The target is a DNA methyltransferase from *Brevibacterium*, possibly one domain of it, and the binder is a 68-residue minibinder.

Target sequence: MLDSRSAQDGVEQMDEVVVERVLRIVALVPEGRVVAYGTVGLVASCSARYVGRVMKEFGSNVTWWRVVNAAGVLPEALLPTAREHWEDEGTTHTHEKVSKSAFVDIDDLEELWRTPECLMSIPPANEGRASHKLSPGTTLTPPDSA
Starting binder sequence: PREVLREILRIVLTERLNKEELKELFRRLVEVSGGEPDTAKAYAQVDKFSPRIARFILEYHIFRLLRQ

Modelled complex:
Amino acid sequence: MLDSRSAQDGVEQMDEVVVERVLRIVALVPEGRVVAYGTVGLVASCSARYVGRVMKEFGSNVTWWRVVNAAGVLPEALLPTAREHWEDEGTTHTHEKVSKSAFVDIDDLEELWRTPECLMSIPPANEGRASHKLSPGTTLTPPDSA
Amino acid sequence: PREVLREILRIVLTERLNKEELKELFRRLVEVSGGEPDTAKAYAQVDKFSPRIARFILEYHIFRLLRQ
């Protein structure tokens, strides 16, 4: 029957590939920094509104306090908890919003993606079953020697 | 603990896993983490995730725990 929703509208129906891409991009935002919904959307090739939907549905499973609107704000109900995270991470903020100085932009995200010490992999543009494998001995080395 | 985390991570990164296998690895991750709250919360939601999203969320928490 027609209970499969994956074929209807990729933008309106949540496309798993885009969802994963959004979540991986959010996971790249380092401690003490934040990113705007629109910036995530530019990198993920989706609208800011779609990013908001992904964050609403899955955001509690990742670093949601690092994704804010362009003014540096989250919904009021989330602010008390978000401030605790911002304090813990040293994110520059006022009582109500994150400072512009803490924002990462597209260039910052692309630089983070290219960093060899990035522990989270982003799926390559050419999706293939083999593309999910990591090279041995790069990101799995324990930091015991540090 | 860290050896088990690395074992789970290698399986996640190198094996084709169906949803049931992903759930079992997730359950095992919760166990190894001692019921760590963020890991346990994510596992409680695992049935709602597609296999692709479940694999990513599992991978994310393994890396987070290994960095501690």

Everything said here about structure and binding comes from computational prediction; none of it has been measured in a laboratory.

## Trial 1: R52K

In the R52K variant, recognition of the target was predicted to be poorer than in the starting design, which served as the first baseline. Position 52 is on the binder's fourth helix. There, R52 lay against E16, V17 and E20 of the target and formed a salt bridge with E20. K52 kept every one of those contacts, salt bridge included, although the modelled pose shifted. The listed contacts therefore don't explain the loss. One possibility is that arginine's broader charged group suits this acidic patch better than lysine's single amine. The baseline kept R52.

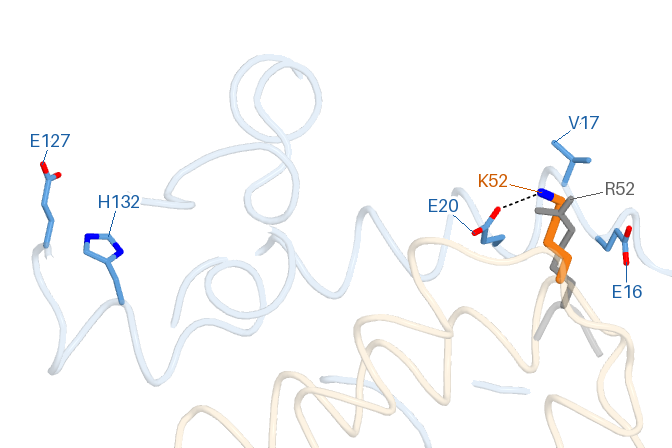
R52K on the binder, shown with target residues E16, V17, E20, E127 and H132; the old side chain is gray, the new one orange and the target blue. These views use one predicted model apiece and draw its polar contacts as dashes; some don't hold up in repeat predictions, and the text doesn't count them.

## Trial 2: A42E

A42E yielded a binder that, compared with the baseline, was predicted to grip the target far less firmly. A42, on the third helix, had made only slight contact with the target's N61. E42 reached further, packing against N61 and hydrogen bonding with it. In the shifted pose, however, the binder's Q45 lost its own hydrogen bond to N61, and F56 exchanged its contact with target E20 for one with V62. A long, charged side chain may simply be too much for this spot, since its new bond came with disruption nearby. A42 stayed in the baseline.

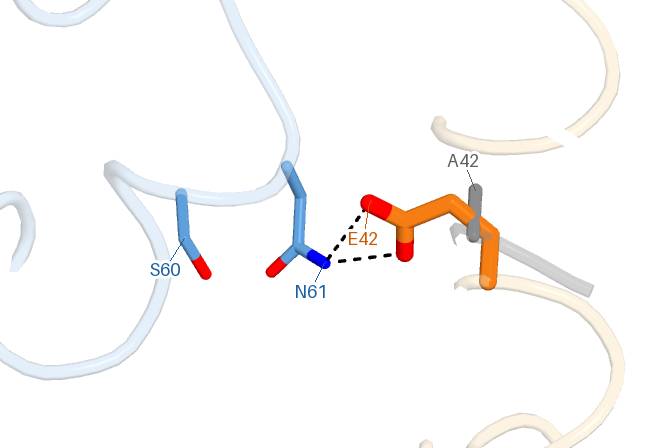
A42E on the binder, with target residues S60 and N61.

## Trial 3: K41H

K41H was predicted to enhance affinity, and by a plain margin. Also on the third helix, K41 had no steady contact with the target. H41 packed against the target's S60 and formed a hydrogen bond with it, while the pose shifted. Histidine can both pack and hydrogen bond, which plausibly let it make use of a small polar neighbor that lysine had left alone. The mutation was carried forward, so the baseline now contained H41.

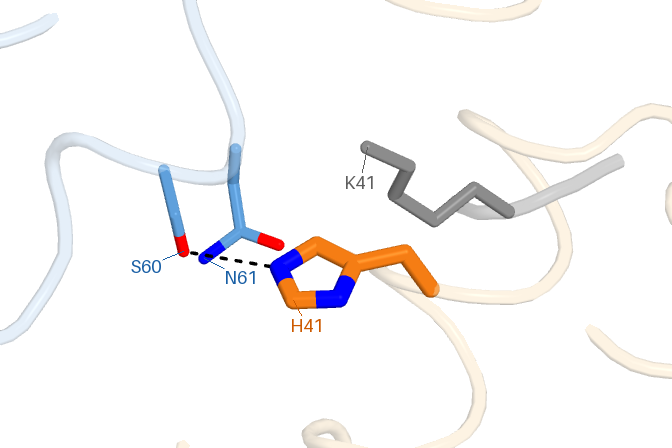
K41H on the binder, with target residues S60 and N61.

## Trial 4: S50P

In the S50P variant, recognition of the target was predicted to be about as good as in the baseline. S50 sits in the loop leading into the fourth helix, where it hydrogen bonded with the target's E16. Proline gave up that bond but packed against E16 and F58. Elsewhere, the binder's F63 lost a contact with target I122 as the pose shifted. The new nonpolar contact may have roughly paid for the missing hydrogen bond. With no clear gain, the baseline kept S50.

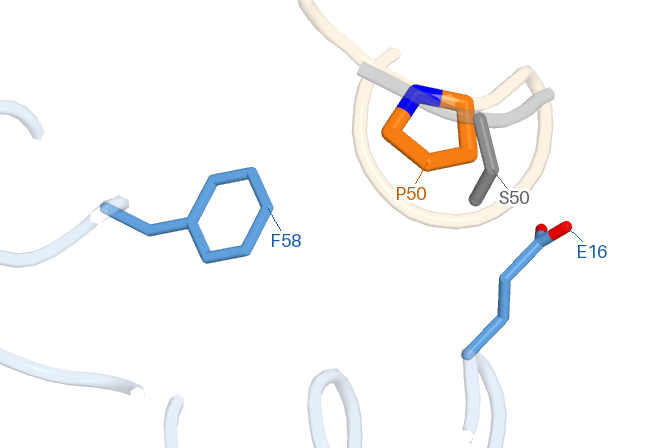
S50P on the binder, with target residues E16 and F58.

## Trial 5: F49Y

F49Y yielded a binder predicted to grip the target less firmly than the baseline did. F49, next to S50 in the same loop, packed against F58 and N61 of the target. Y49 held on to F58 and hydrogen bonded with N61, but no longer packed against N61, and the pose shifted. Tyrosine is phenylalanine plus a polar hydroxyl, and that added polarity may not suit a position that works mainly by nonpolar packing. The extra hydrogen bond, at any rate, was not enough to make this a better design. F49 remained in the baseline.

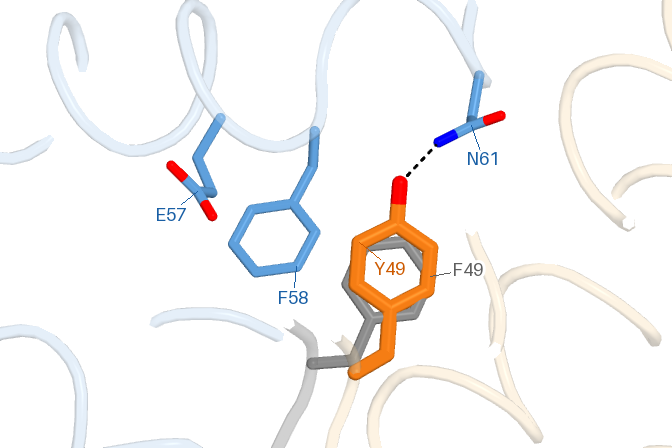
F49Y on the binder, with target residues E57, F58 and N61.

## Trial 6: Y60R and R67A

Together, Y60R and R67A were predicted to diminish affinity. Both positions are on the fourth helix. Y60 packed against the target's A27 and V62; R60 kept V62 but lost A27. R67 had only brushed C118, L119 and I122, and A67 had no steady contact at all. The binder also settled into a different pose. Swapping an aromatic ring for a charged chain beside two nonpolar residues is a plausible source of trouble, but the two mutations were tested together, so the loss can't be assigned to either. The baseline was unchanged.

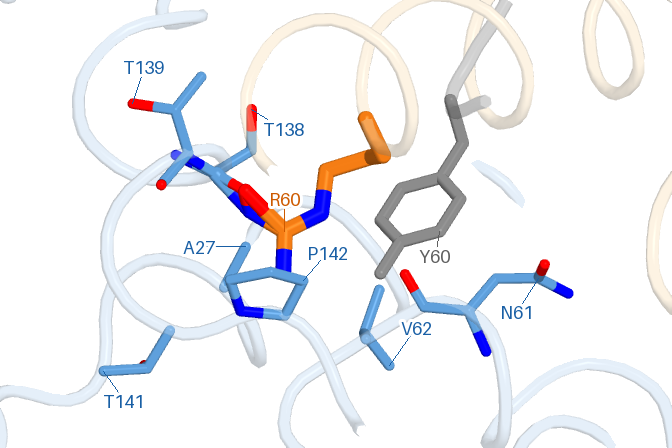
Y60R on the binder, with target residues A27, N61, V62, T138, T139, T141 and P142.

## Trial 7: E59R

In the E59R variant, recognition of the target was predicted to be poorer. E59, on the fourth helix, formed a salt bridge with the target's R24. Reversing the charge placed R59 close to that same arginine, and the pose shifted. Two positive groups near each other repel, so an attraction had probably become a penalty. Because this mutation was made alone, the loss belongs to position 59. E59 stayed in the baseline.

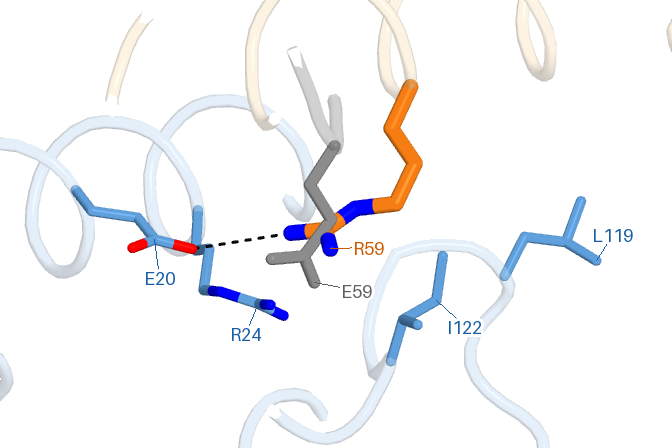
E59R on the binder, with target residues E20, R24, L119 and I122.

## Trial 8: R52E

R52E yielded a binder predicted to grip the target far less firmly than the baseline. This trial returned to the position where lysine had already fallen short. R52's packing against E16, V17 and E20 and its salt bridge with E20 were replaced by faint contact between E52 and the target's E16 and E20, in a shifted pose. Glutamate puts a negative charge beside two others, so repulsion is the likely reason. The baseline kept R52.

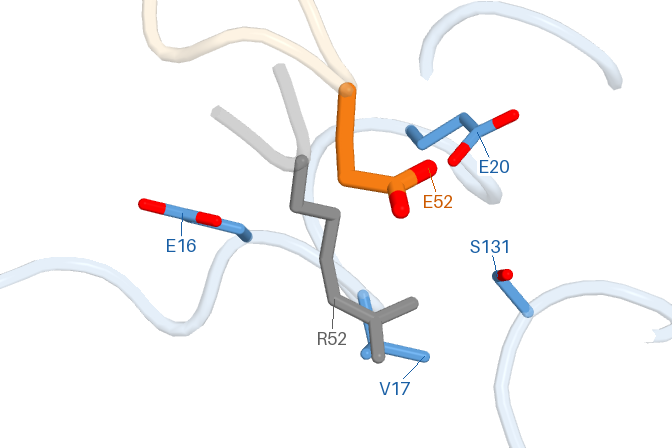
R52E on the binder, with target residues E16, V17, E20 and S131.

## Trial 9: F49S and E59M

The pair F49S and E59M was predicted to diminish affinity. In the loop, F49 had packed against the target's F58 and N61, whereas S49 made only marginal contact with F58. On the fourth helix, M59 lost the salt bridge to target R24 and grazed M120 instead. The binder's I53 gained packing against E16 as the pose shifted. Serine is too small to replace a phenylalanine ring, and methionine has no charge to offer R24, so either change could have contributed; the trial doesn't separate them. Neither was carried forward.

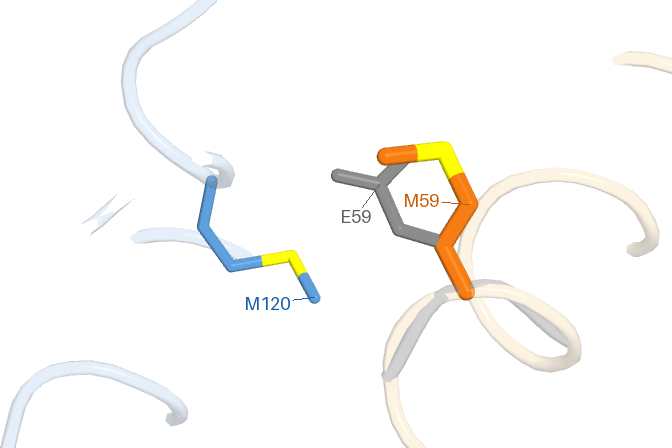
E59M on the binder, with target residue M120 and the old binder laid onto the new pose.

## Trial 10: R16P and A42S

In the variant with R16P and A42S, recognition of the target was predicted to be better, again by a plain margin. Position 16 is in a loop and had no steady target contact either before or after the change. At position 42, alanine had barely met the target's N61, while S42 hydrogen bonded with it. The shifted pose also lost two contacts: the binder's H61 with the backbone of target N61, and F63 with I122. Serine's small hydroxyl may have added a polar contact without much bulk, but R16P was never tried separately, so its share is unknown. Both mutations joined H41 in the new baseline.

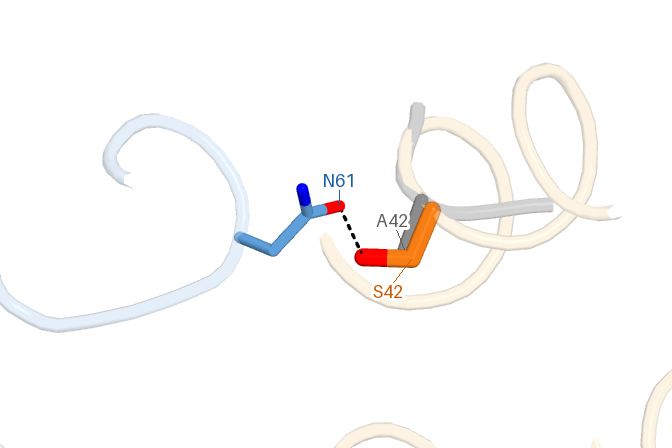
A42S on the binder, with target residue N61.

## Trial 11: R52V and R67E

R52V and R67E together yielded a binder predicted to grip the target about as firmly as the baseline. V52 still packed against the target's E16 and E20 but lost V17 and the salt bridge with E20. E67 lost the packing that R67 had made with L119. Other contacts moved too: the binder's L13 gained M120, while I53 lost E20. Valine is uncharged, so unlike glutamate it would not repel the acidic residues here. Whether one mutation offset the other is unknown. The baseline stayed as it was.

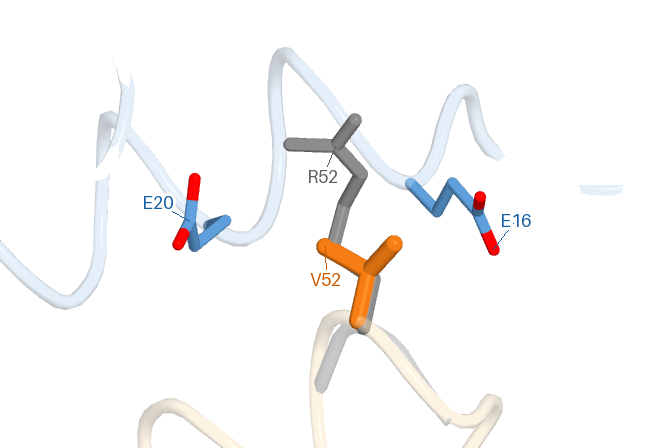
R52V on the binder, with target residues E16 and E20 and the old binder laid onto the new pose.

## Trial 12: I53W and E59W

Together, I53W and E59W were predicted to diminish affinity by a large margin. I53, on the fourth helix, packed against V19, E20 and F58 of the target; W53 kept only F58 and added L23. W59 gave up the salt bridge with R24 but packed against R24, A27, S121 and I122, and its side chain hydrogen bonded with the backbone of S121. Those new contacts came in a different pose. Two bulky rings on one helix may have been too large for the original fit, though the trial can't say which did more harm. The baseline kept I53 and E59.

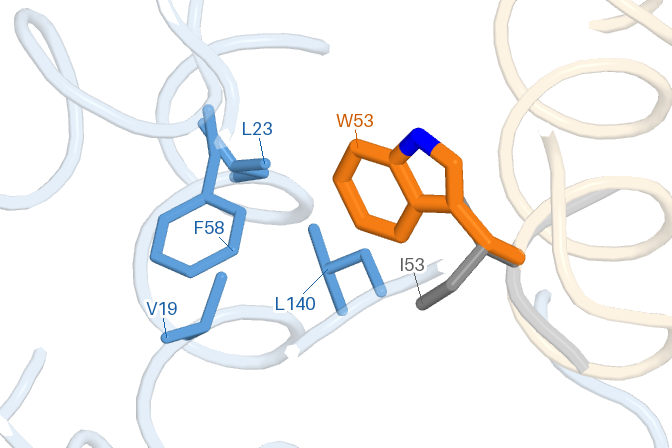
I53W on the binder, with target residues V19, L23, F58 and L140 and the old binder laid onto the new pose.

## Trial 13: S42H

In the S42H variant, recognition of the target was predicted to be far poorer. The baseline's S42 hydrogen bonded with the target's N61. With histidine there, the modelling gave no binding arrangement that could be trusted, so there are no new contacts to interpret. Histidine is much larger than serine, and crowding is a reasonable guess, but no more than that. S42 stayed.

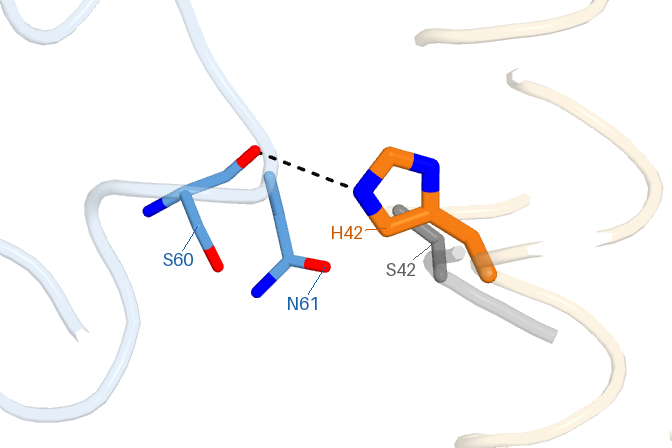
S42H on the binder, with target residues S60 and N61.

## Trial 14: S42D

S42D yielded a binder predicted to grip the target less firmly than the baseline. On paper, the local contacts looked richer: D42 kept the hydrogen bond with the target's N61 and packed against it, and the binder's Q45 gained a bond to N61 as well. What disappeared was H41's hydrogen bond with target S60. The negative charge that aspartate brings may be unwelcome here, an inference that also fits the result for glutamate. S42 remained in the baseline.

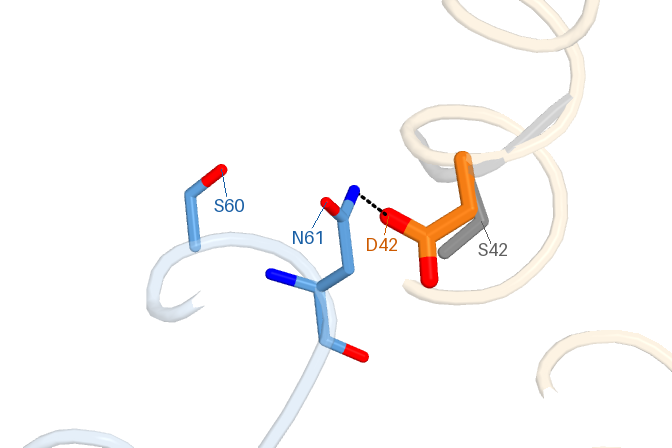
S42D on the binder, with target residues S60 and N61 and the old binder laid onto the new pose.

## Trial 15: F63L

F63L was predicted to leave affinity about intact. Near the end of the fourth helix, F63 packed against the target's L119 and M120. L63 kept M120 and lost L119. Leucine is smaller and not aromatic, but it is still nonpolar, which may be the main requirement at this position. As there was no clear improvement, F63 stayed in the baseline.

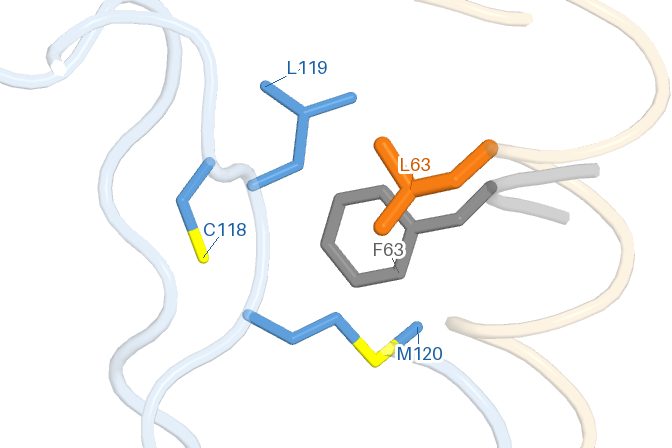
F63L on the binder, with target residues C118, L119 and M120.

## Trial 16: S50R and I53M

In the variant with S50R and I53M, recognition of the target was predicted to be far poorer. In the loop, S50's hydrogen bond with the target's E16 gave way to faint contact from R50, despite the opposite charges. On the fourth helix, M53 still packed against V19 and E20 but exchanged F58 for L23. Methionine's more flexible chain may fill the space less well than isoleucine, yet the pairing leaves the blame unassigned. The baseline kept both original residues.

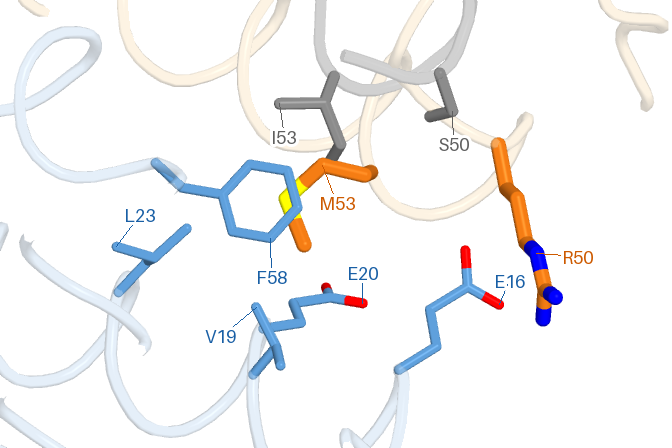
S50R and I53M on the binder, with target residues E16, V19, E20, L23 and F58.

## Trial 17: F56Q and H61N

F56Q and H61N together yielded a binder predicted to grip the target far less firmly. F56, on the fourth helix, packed against E20, L23, R24 and M120 of the target. Q56 kept E20 and R24, and its side chain hydrogen bonded with the backbone of E20, but L23 and M120 were lost. The binder's H61 had barely met the target's N61, and its asparagine replacement had no steady contact. Losing a large nonpolar ring beside L23 and M120 is a likely cost, although H61N may have added to it. Neither mutation was kept.

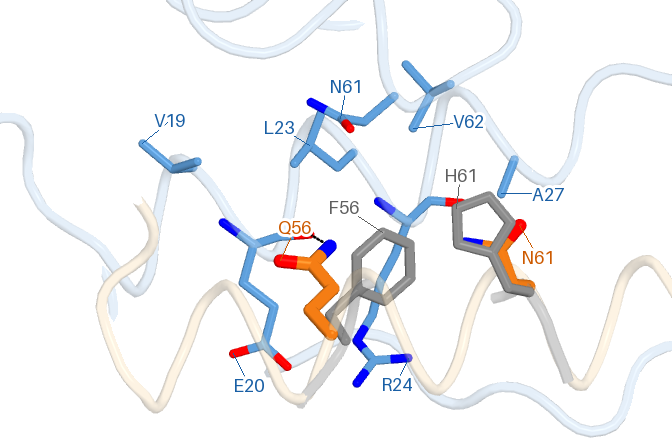
F56Q and H61N on the binder, with target residues V19, E20, L23, R24, A27, N61 and V62.

## Trial 18: R52P and F56L

The pair R52P and F56L was predicted to diminish affinity, again by a large margin. P52 barely met the target's E20, losing the salt bridge and the packing against E16 and V17. L56 kept all four of F56's partners. Nearby, the binder's I53 lost E20, and Y60 exchanged A27 for T63. Proline can't supply arginine's positive charge and often disturbs helices, so it is a reasonable suspect, but F56L was not tested alone. The baseline was unchanged.

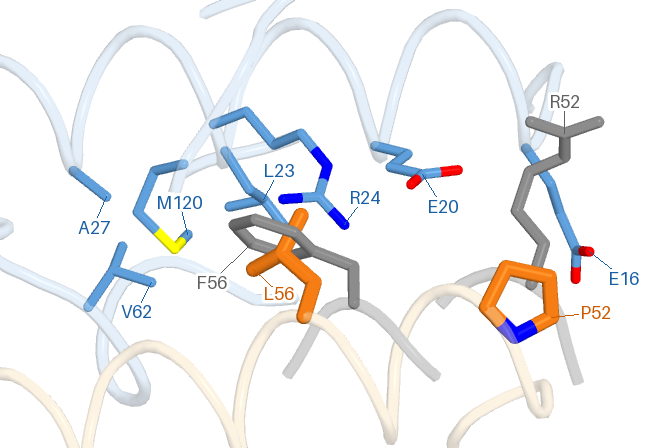
R52P and F56L on the binder, with target residues E16, E20, L23, R24, A27, V62 and M120.

## Trial 19: Y60L and R67Y

In the variant with Y60L and R67Y, recognition of the target was predicted to be poorer. L60 still packed against the target's V62 and gained M120, but lost A27. Y67 kept R67's packing against L119. Leucine is nonpolar but lacks tyrosine's ring, which may matter at position 60. Since both residues changed, that remains tentative. The baseline kept Y60 and R67.

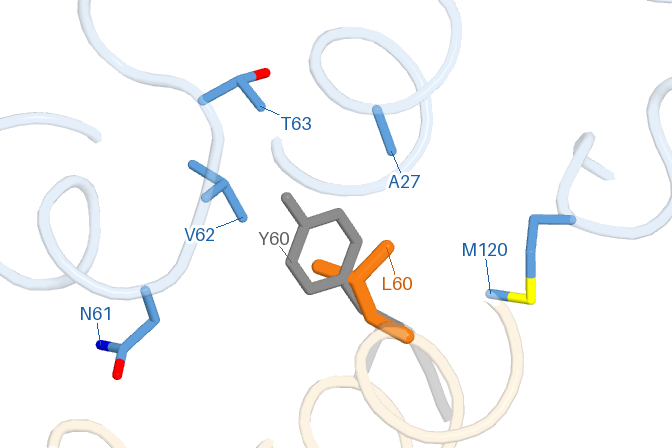
Y60L on the binder, with target residues A27, N61, V62, T63 and M120.

## What this target wants from a binder

The best design overall was the baseline set in trial 10, carrying K41H, R16P and A42S. It was predicted to bind far better than the starting design.

Final binder sequence: PREVLREILRIVLTEPLNKEELKELFRRLVEVSGGEPDTAHSYAQVDKFSPRIARFILEYHIFRLLRQ

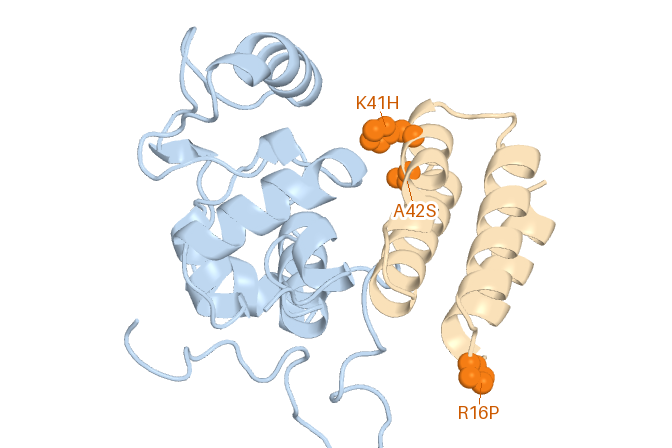
The whole final complex, with the target in pale blue, the binder in pale orange and the side chains that differ from the start as orange spheres.

The predictions favor a fourth helix that combines charge with nonpolar packing. At position 52, arginine faces the target's acidic E16 and E20. Lysine was poorer and glutamate much poorer, so a negative charge is the clearest thing to avoid. The salt bridge may not be essential, because valine held level when paired with R67E. At position 59, glutamate suits the target's R24, and arginine is a poor choice there.

Between those charges, the predictions favor keeping I53, F56 and Y60, which pack against a largely nonpolar stretch including V19, L23, A27, F58 and V62. Every replacement at these positions came with a loss, but always alongside a second mutation, so the advice is cautious. Position 63 looks more forgiving: leucine did about as well as phenylalanine.

In the loop, phenylalanine is favored at position 49 over the more polar tyrosine. Position 50 accepted proline in place of serine with little change.

On the third helix, the target's S60 and N61 seem to call for modest polar contacts. Histidine at position 41 helped on its own. At position 42, small serine is favored, though its gain arrived together with R16P; glutamate, aspartate and histidine all did worse. That position also carries the broadest lesson: an added hydrogen bond is not an improvement if the side chain making it brings unsuitable size or charge.